A tryptophan, the bulkiest of side chains, lay on one strand of the site addressed here, on a MORN repeat-containing protein from Marseilleviridae. The binder was a nanobody. No assay was run: every structure was modelled, and every outcome was a computed prediction.

Target sequence: MERFLAYQERVSVSCVFPETEEREEFEVGAQHTIYRRENFVKGTQTRQGKSLVRTTTIKWQLGEWGMTSKNFVVEQRGTYDNNELSGYFVSETFSEILGKRTRICWNEWLYLGGERIKKY

Starting nanobody: QVQLQESGGGLVQAGGSLRLSCAASGNIFRTNVMGWYRQAPGKEREFVAGISQGGDADYADSVKGRFTISRDNAKNTVYLQMNSLKPEDTAVYYCAVLVIDPRRGSVIESYWGQGTQVTVSS

Predicted starting complex, target first:
């Protein structure tokens, strides 16, 4: 009977899922920006969960209504599992004029264990 | 509202130097890039040099090695040191402040000076 009770105490194991946190980082250069919004295992540098990276190239144009900007934007979205891409990965390219985005191209892949296994 | 005041333009002989200054007045606490653009008669306005708040600088290929951009964040002032000037550098030089949304990666607002003439004679 004592061994049985000790066994029950030892079998009382909780499943622990890693807590994650979202981090935002940005870099602002003279004619570009890089924005990252990525999820990490809390307290570590291990990527776990959704990732967004947006790279913007800024170009100025003198238009009919004065100076305007034309931005060239590349957005990359994926999901990480223990620092490896896993699941769908999307790379989207836009032009952006006066806040209006026009898609230029779209690329989508499937990853398993960090390896690209299918392109759509 | 941001106002820009440019100074330092003028007439100089080829091979000479000029230093442009541009002071921004008003509230520019938001993320920004300061820079210089130029426009020669009959041509489009072109990028010359720009510098972020963190000191990251970029230059047009035509001016690399000859021009140096710097900024004083406490004075909200940007400088362009122009050395080894050539007749093709003749233009109106415009100061600009570009307000950046770092999350969107977009320019929210732009402020422009009225321009200062730089003339490089042979």
């Amino acid at each position: 009977m004592e061994r049985f009770l000790a066994y029950q105490e030892r079998v009382s194991v909780s499943c622990v899922f890693p807590e994650t946190e979202e981090r935002e980082e940005f870099e602002v250069g003279a004619q570009h920006t890089i924005y990252r919004r990525e999820n990490f295992v809390k307290g570590t540098q291990t990527r776990q969960g959704k990732s967004l990276v947006r790279t913007t190239t800024i170009k100025w144009q003198l238009g009919e209504w004065g100076m305007t900007s034309k931005n060239f934007v590349v957005e990359q979205r994926g999901t990480y599992d223990n620092n490896e891409l896993s699941g769908y990965f999307v790379s989207e390219t836009f032009s952006e004029i006066l806040g209006k985005r026009t898609r230029i191209c779209w690329n989508e892949w499937l990853y398993l264990g960090g390896e690209r296994i299918k392109k759509y | 509202q941001v106002q820009l005041q440019e100074s330092g333009g003028g007439l100089v002989q080829a091979g000479g130097s000029l230093r442009l200054s541009c002071a921004a007045s008003g509230n520019i606490f938001r993320t920004n890039v300061m820079g210089w653009y130029r426009q020669a008669p009959g041509k489009e306005r072109e990028f010359v040099a720009g510098i972020s708040q963190g000191g990251d600088a970029d230059y047009a290929d035509s001016v690399k090695g000859r021009f140096t951009i710097s900024r004083d964040n406490a004075k909200n002032t940007v400088y362009l040191q122009m050395n080894s000037l050539k007749p093709e550098d003749t233009a109106v030089y415009y100061c600009a402040v570009l307000v950046i949304d770092p999350r969107r990666g977009s320019v929210i607002e732009s402020y422009w000076g009225q321009g200062t003439q730089v003339t490089v004679s042979s």

Numbering was sequential along each chain, with no antibody scheme. The tryptophan was target Trp60, initially touched by the binder's framework and CDR3. CDR1 and CDR2 lay at target Val28 and the loop after it, while CDR3 also hydrogen-bonded to the backbone of target Arg54 and Thr56. Each variant was built on the best design so far and compared with it.

The first variant combined Gly50Leu and Ser52Tyr in CDR2 with Gly105Ser in CDR3. Gly50 had grazed target Ala30, Ser52 had rested on target Val28 and Gly29 with a hydrogen bond to the Val28 backbone, and Gly105 had bonded to the target's Thr56 backbone. The change was predicted to hurt binding badly. No reliable pose emerged, and blame could not be divided among the three.

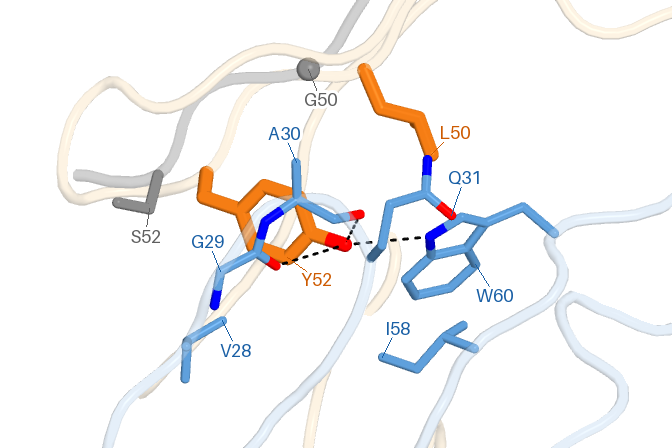
Ser52Tyr and Gly50Leu near target Val28, Gly29, Ala30 and Trp60, with old side chains gray, new ones orange and target residues blue. Dashes in these pictures mark polar contacts in a single prediction; only those that persist from model to model count as bonds in the text.

Ser52Met altered only the serine bonded to target Val28. In this binder, it reduced predicted binding. The complex could not be modelled with confidence; a long side chain probably lacked room so close to the target's backbone.

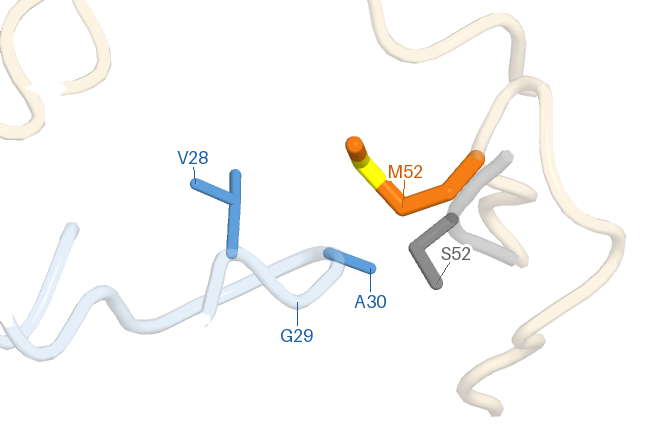
Ser52Met beside target Val28, Gly29 and Ala30.

Leu98Trp enlarged a CDR3 residue lying against target Trp60. Swapped into the best design so far, it left predicted binding about the same and was not kept. The new ring touched target Trp60 and Met67 and bonded to the Met67 backbone. Other contacts shifted too, with binder Tyr37 and Trp112 each losing some packing, so gains and losses may have cancelled.

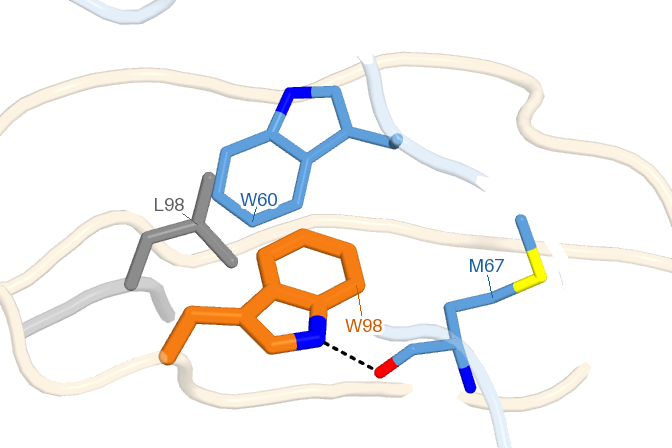
Leu98Trp with target Trp60 and Met67.

Ser52His, Ile100Thr and Pro102Ile came together. The serine and the CDR3 isoleucine had both touched target Val28, and the proline had lain on target Phe26. The change was predicted to hurt binding severely. With no dependable pose, crowding at 52 and altered CDR3 shape or packing all remained possible causes.

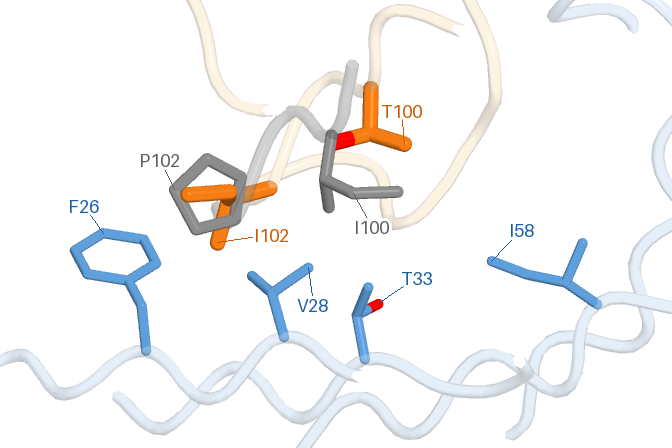
Pro102Ile and Ile100Thr near target Phe26, Val28, Thr33 and Ile58.

Ile100Thr was then tried alone, on the side chain facing target Val28. In this binder, it lowered predicted binding. The pose was uncertain, but smaller, polar threonine plausibly covered this hydrophobic patch less well.

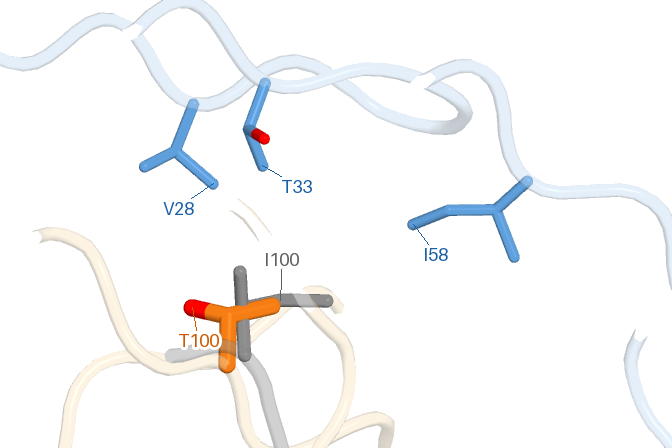
Ile100Thr with target Val28, Thr33 and Ile58.

Gly105Ile put a branched side chain on the CDR3 residue bonded to the backbone of target Thr56. Placed in the best design so far, it impaired predicted binding. No trustworthy pose resulted. The loop may have needed glycine's small size or backbone freedom to approach the strand.

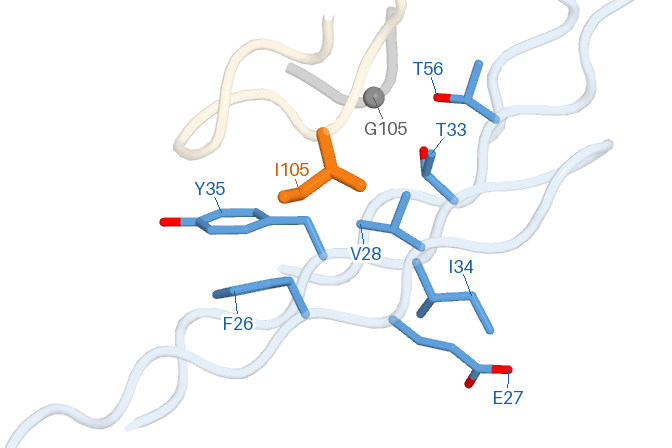
Gly105Ile near target Phe26, Thr33, Tyr35 and Thr56.

Asp56Asn removed a charge from a CDR2 residue that only brushed target Gly29, Ala30 and His32. The change was neutral for predicted binding and was dropped. The asparagine just skimmed target Val28 and Ala30, suggesting that the charge mattered little.

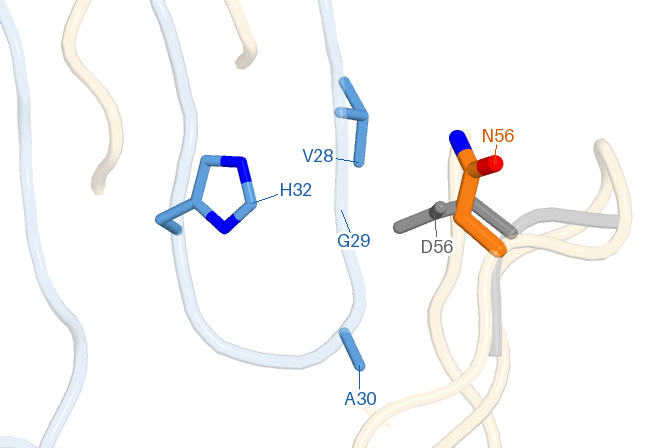
Asp56Asn near target Val28, Gly29, Ala30 and His32.

Leu98Tyr returned to the leucine on target Trp60. In this binder, it boosted predicted binding, and the variant became the best design so far. Tyrosine kept the Trp60 contact and added a hydrogen bond to the target's Ala30 backbone, while binder Phe47 reached target Ala30 and binder Val107 reached target Ser69. Linking the tryptophan to the loop probably helped in this pose.

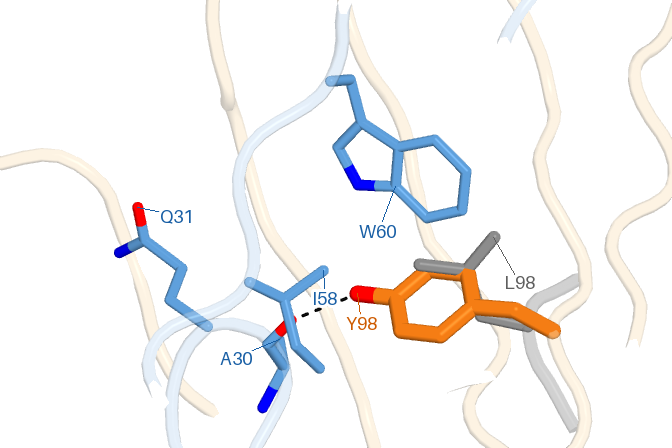
Leu98Tyr with target Ala30, Gln31, Ile58 and Trp60.

Val107Ile lengthened a CDR3 side chain nestled against target Ile58, Trp60 and Ser69. Swapped into the best design so far, it weakened predicted binding. Isoleucine retained only Trp60, so its shape apparently fitted less well despite similar chemistry.

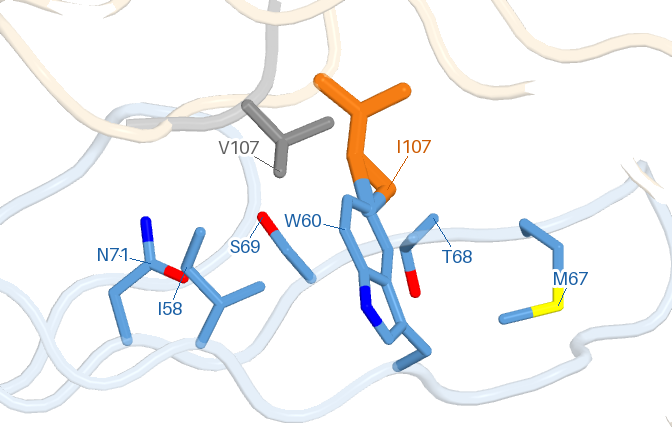
Val107Ile among target Ile58, Trp60, Met67 and Ser69.

Asp58Leu was paired with Arg104Tyr. The CDR2 aspartate had hardly touched target Ala30 and Gln31; the CDR3 arginine had formed a salt bridge with target Glu96 while lying against the like-charged target Arg101. The change was predicted to hurt binding. Leucine met target Gln31, and tyrosine lay on target Arg54 with a backbone bond to target Thr56. The salt bridge was gone, and binder Tyr37 lost its hydrogen bond and packing with target Trp60, losses that may have outweighed the gains here.

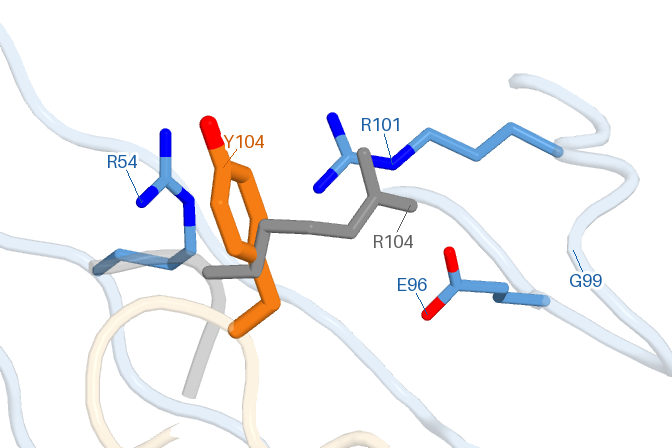
Arg104Tyr near target Arg54, Glu96 and Arg101.

Asp58Met, Ile100Tyr and Val107Lys followed. The aspartate had lightly touched the target loop, the isoleucine by now only grazed target Val28, Thr33 and Ile58, and the valine sat on target Ile58, Trp60 and Ser69. In this binder, the trio sharply reduced predicted binding. The pose was unreliable; a charge beside hydrophobic residues was one plausible cause, though not tested alone.

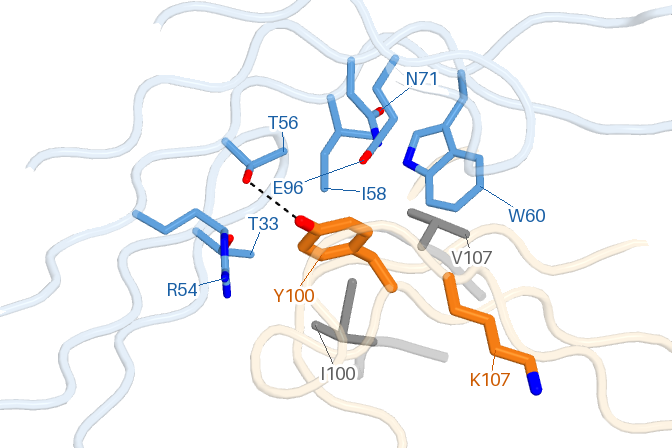
Ile100Tyr and Val107Lys near target Thr33, Ile58 and Trp60.

The next variant carried Thr31Asn in CDR1 with Arg104Pro and Ser106Ile in CDR3. The threonine had touched target Val28, and the arginine and serine had both engaged target Glu96. Introduced into the best design so far, they greatly impaired predicted binding. No credible pose was found. Both Glu96 partners had been removed, and proline may also have distorted the loop.

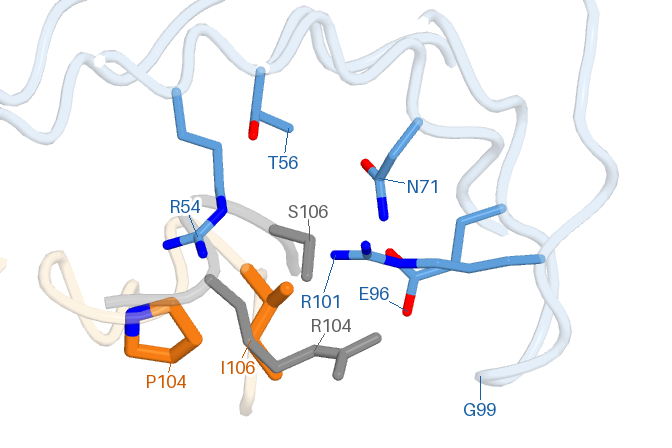
Arg104Pro and Ser106Ile near target Arg54, Thr56, Glu96 and Arg101.

Gly50Leu, Asp58Leu and Val107Leu placed three leucines. The glycine and aspartate had scarcely reached the target loop, and the valine had contacted target Ile58, Trp60 and Ser69. The change was predicted to help binding, and all three were carried forward. The pose shifted: Leu50 met target Trp60, Leu58 target Gln31, and Leu107 target Trp60 and Thr68. Binder Asp56 bonded to the target's Ala30 backbone, while binder Tyr37 left Trp60. Hydrophobic cover of the tryptophan probably paid off, but no single leucine could be credited, and two had appeared in poorer combinations.

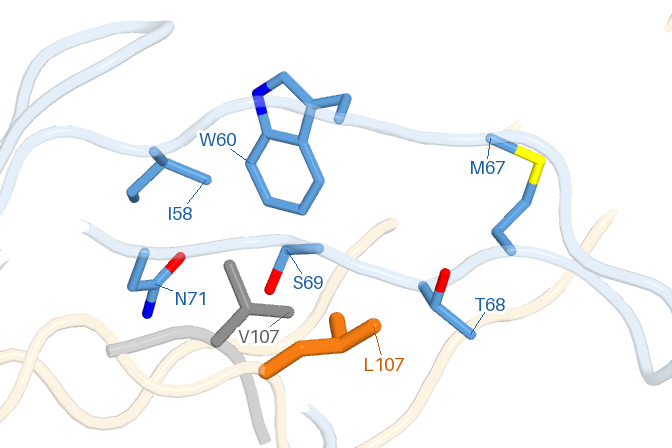
Val107Leu among target Ile58, Trp60, Met67 and Thr68.

Ala57Thr altered a CDR2 residue in faint contact with target Ala30. In this binder, it did not appreciably alter predicted binding and was not retained. Threonine stayed equally peripheral, which likely explained the indifference.

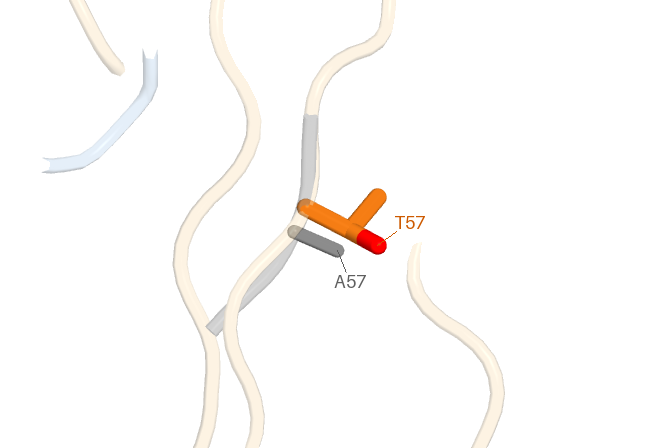
Ala57Thr, with no target residue close enough to be drawn.

Ala57Leu came with Tyr98Glu and Ile100Glu. The alanine was marginal, whereas the tyrosine now lay on target Trp60 and Met67, and the isoleucine on Trp60. Swapped into the best design so far, the set strongly impaired predicted binding. No firm pose was available, but burying two carboxylates against a hydrophobic surface would be costly.

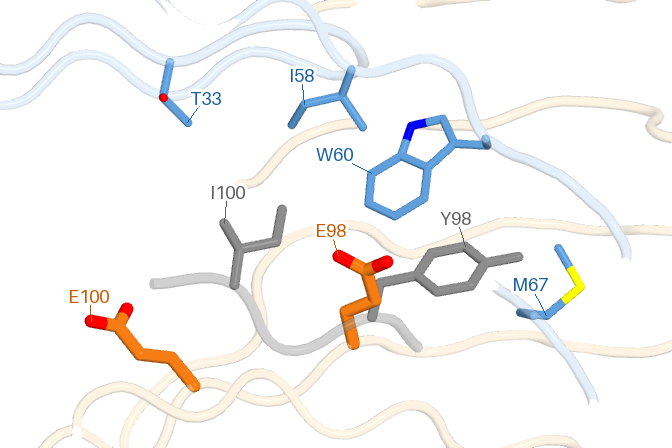
Tyr98Glu and Ile100Glu, laid onto the earlier design's pose, near target Ile58, Trp60 and Met67.

Ile100Ala, Arg103Tyr and Ser110Tyr all fell in CDR3. The isoleucine had covered target Trp60, and the serine had brushed target Met67. The arginine had paired with target Glu24, lain on target Phe26 and Tyr35, and bonded through its backbone to target Arg54. The change was predicted to hurt binding heavily. The pose could not be trusted; lost packing at 100 and the lost arginine were both candidates.

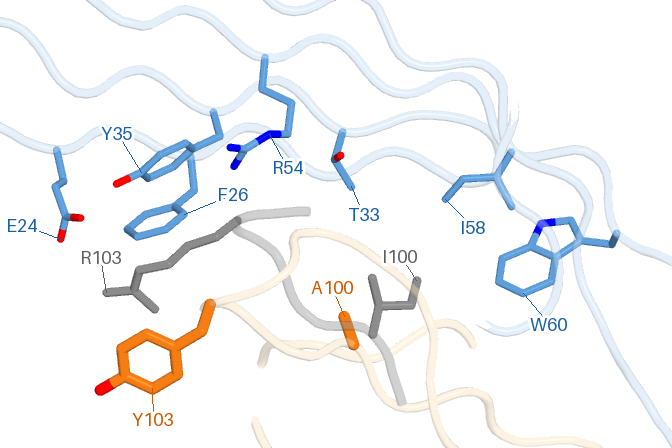
Arg103Tyr and Ile100Ala, overlaid on the earlier design's pose, near target Glu24, Phe26, Tyr35 and Trp60.

Tyr98Leu restored the original leucine, alongside Arg104Tyr. Tyr98 had touched target Trp60 and Met67. Arg104 had bridged to target Glu96 and bonded to target Thr56, but sat near the positive target Arg54 and Arg101. In this binder, the pair boosted predicted binding and was kept. Leu98 held both contacts, and Tyr104 lay on Arg54 with the backbone bond intact. Binder Leu107 gained target Met67 and binder Trp112 gained target Leu62, though binder Ser106 lost Glu96. Relief of charge repulsion may have helped in the shifted pose, where Tyr98 had already lost its bond to target Ala30, but neither substitution was isolated.

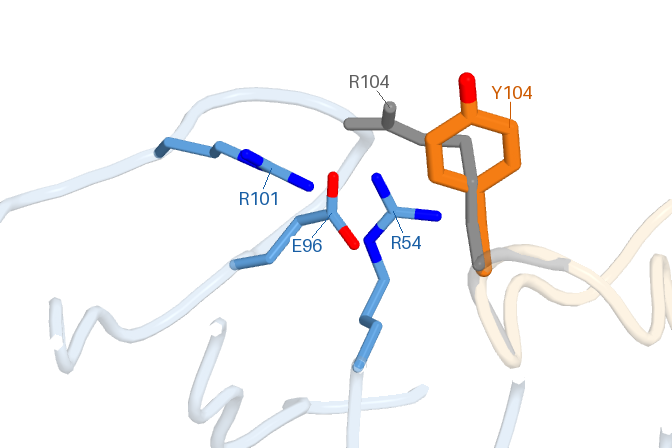
Arg104Tyr with target Arg54, Glu96 and Arg101.

Ser52Ala and Leu107Phe were tried together. The serine had touched target Gly29 and bonded to the Val28 backbone; the leucine had touched target Trp60, Met67 and Thr68. In the best design so far, they made no clear difference to predicted binding and were not adopted. Both kept their packing partners, and binder Ser106 regained target Glu96. The serine's hydrogen bond seemed dispensable, unless the gains masked its loss.

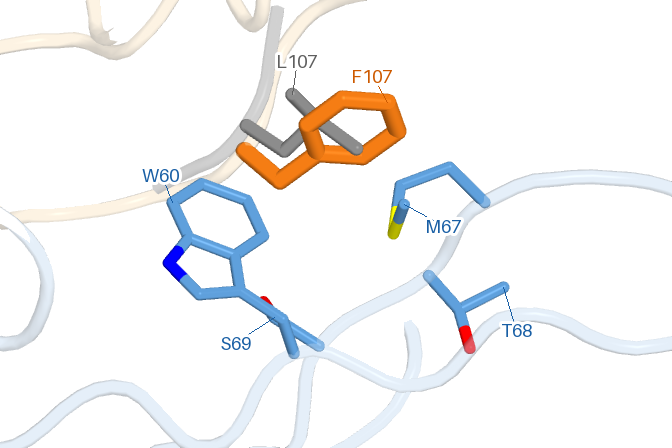
Leu107Phe among target Trp60, Met67, Thr68 and Ser69.

The best design overall differed from the start by Gly50Leu, Asp58Leu, Arg104Tyr and Val107Leu. Its modelled interface was confident, and its predicted binding was far better than the starting nanobody's.

Final sequence: QVQLQESGGGLVQAGGSLRLSCAASGNIFRTNVMGWYRQAPGKEREFVALISQGGDALYADSVKGRFTISRDNAKNTVYLQMNSLKPEDTAVYYCAVLVIDPRYGSLIESYWGQGTQVTVSS

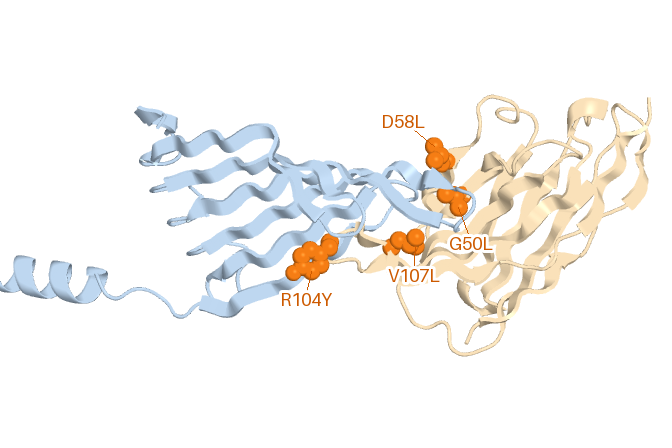
The final complex, target pale blue and binder pale orange, with side chains that differ from the start as orange spheres.

The predictions favored hydrophobic cover for target Trp60, supplied by binder Leu50, Leu98, Ile100 and Leu107, with framework Tyr37 and Trp112 on target Leu62 and Met67. At the target loop, they favored a small residue at binder 52 and accommodated Leu58 against target Gln31. In CDR3, the favored design kept Pro102 and Arg103 on target Phe26, and backbone bonds from Arg103, Tyr104 and Gly105 to target Arg54, Thr56 and Asn71, respectively. Binder positions 56 and 57 tolerated modest changes.

The predictions disfavored bulk at binder 52, replacing Gly105 or Ile100, isoleucine at 107, and combinations that put charges beside target Trp60. Choices at 50, 58, 98 and 104 appeared to depend on the accompanying residues and the pose.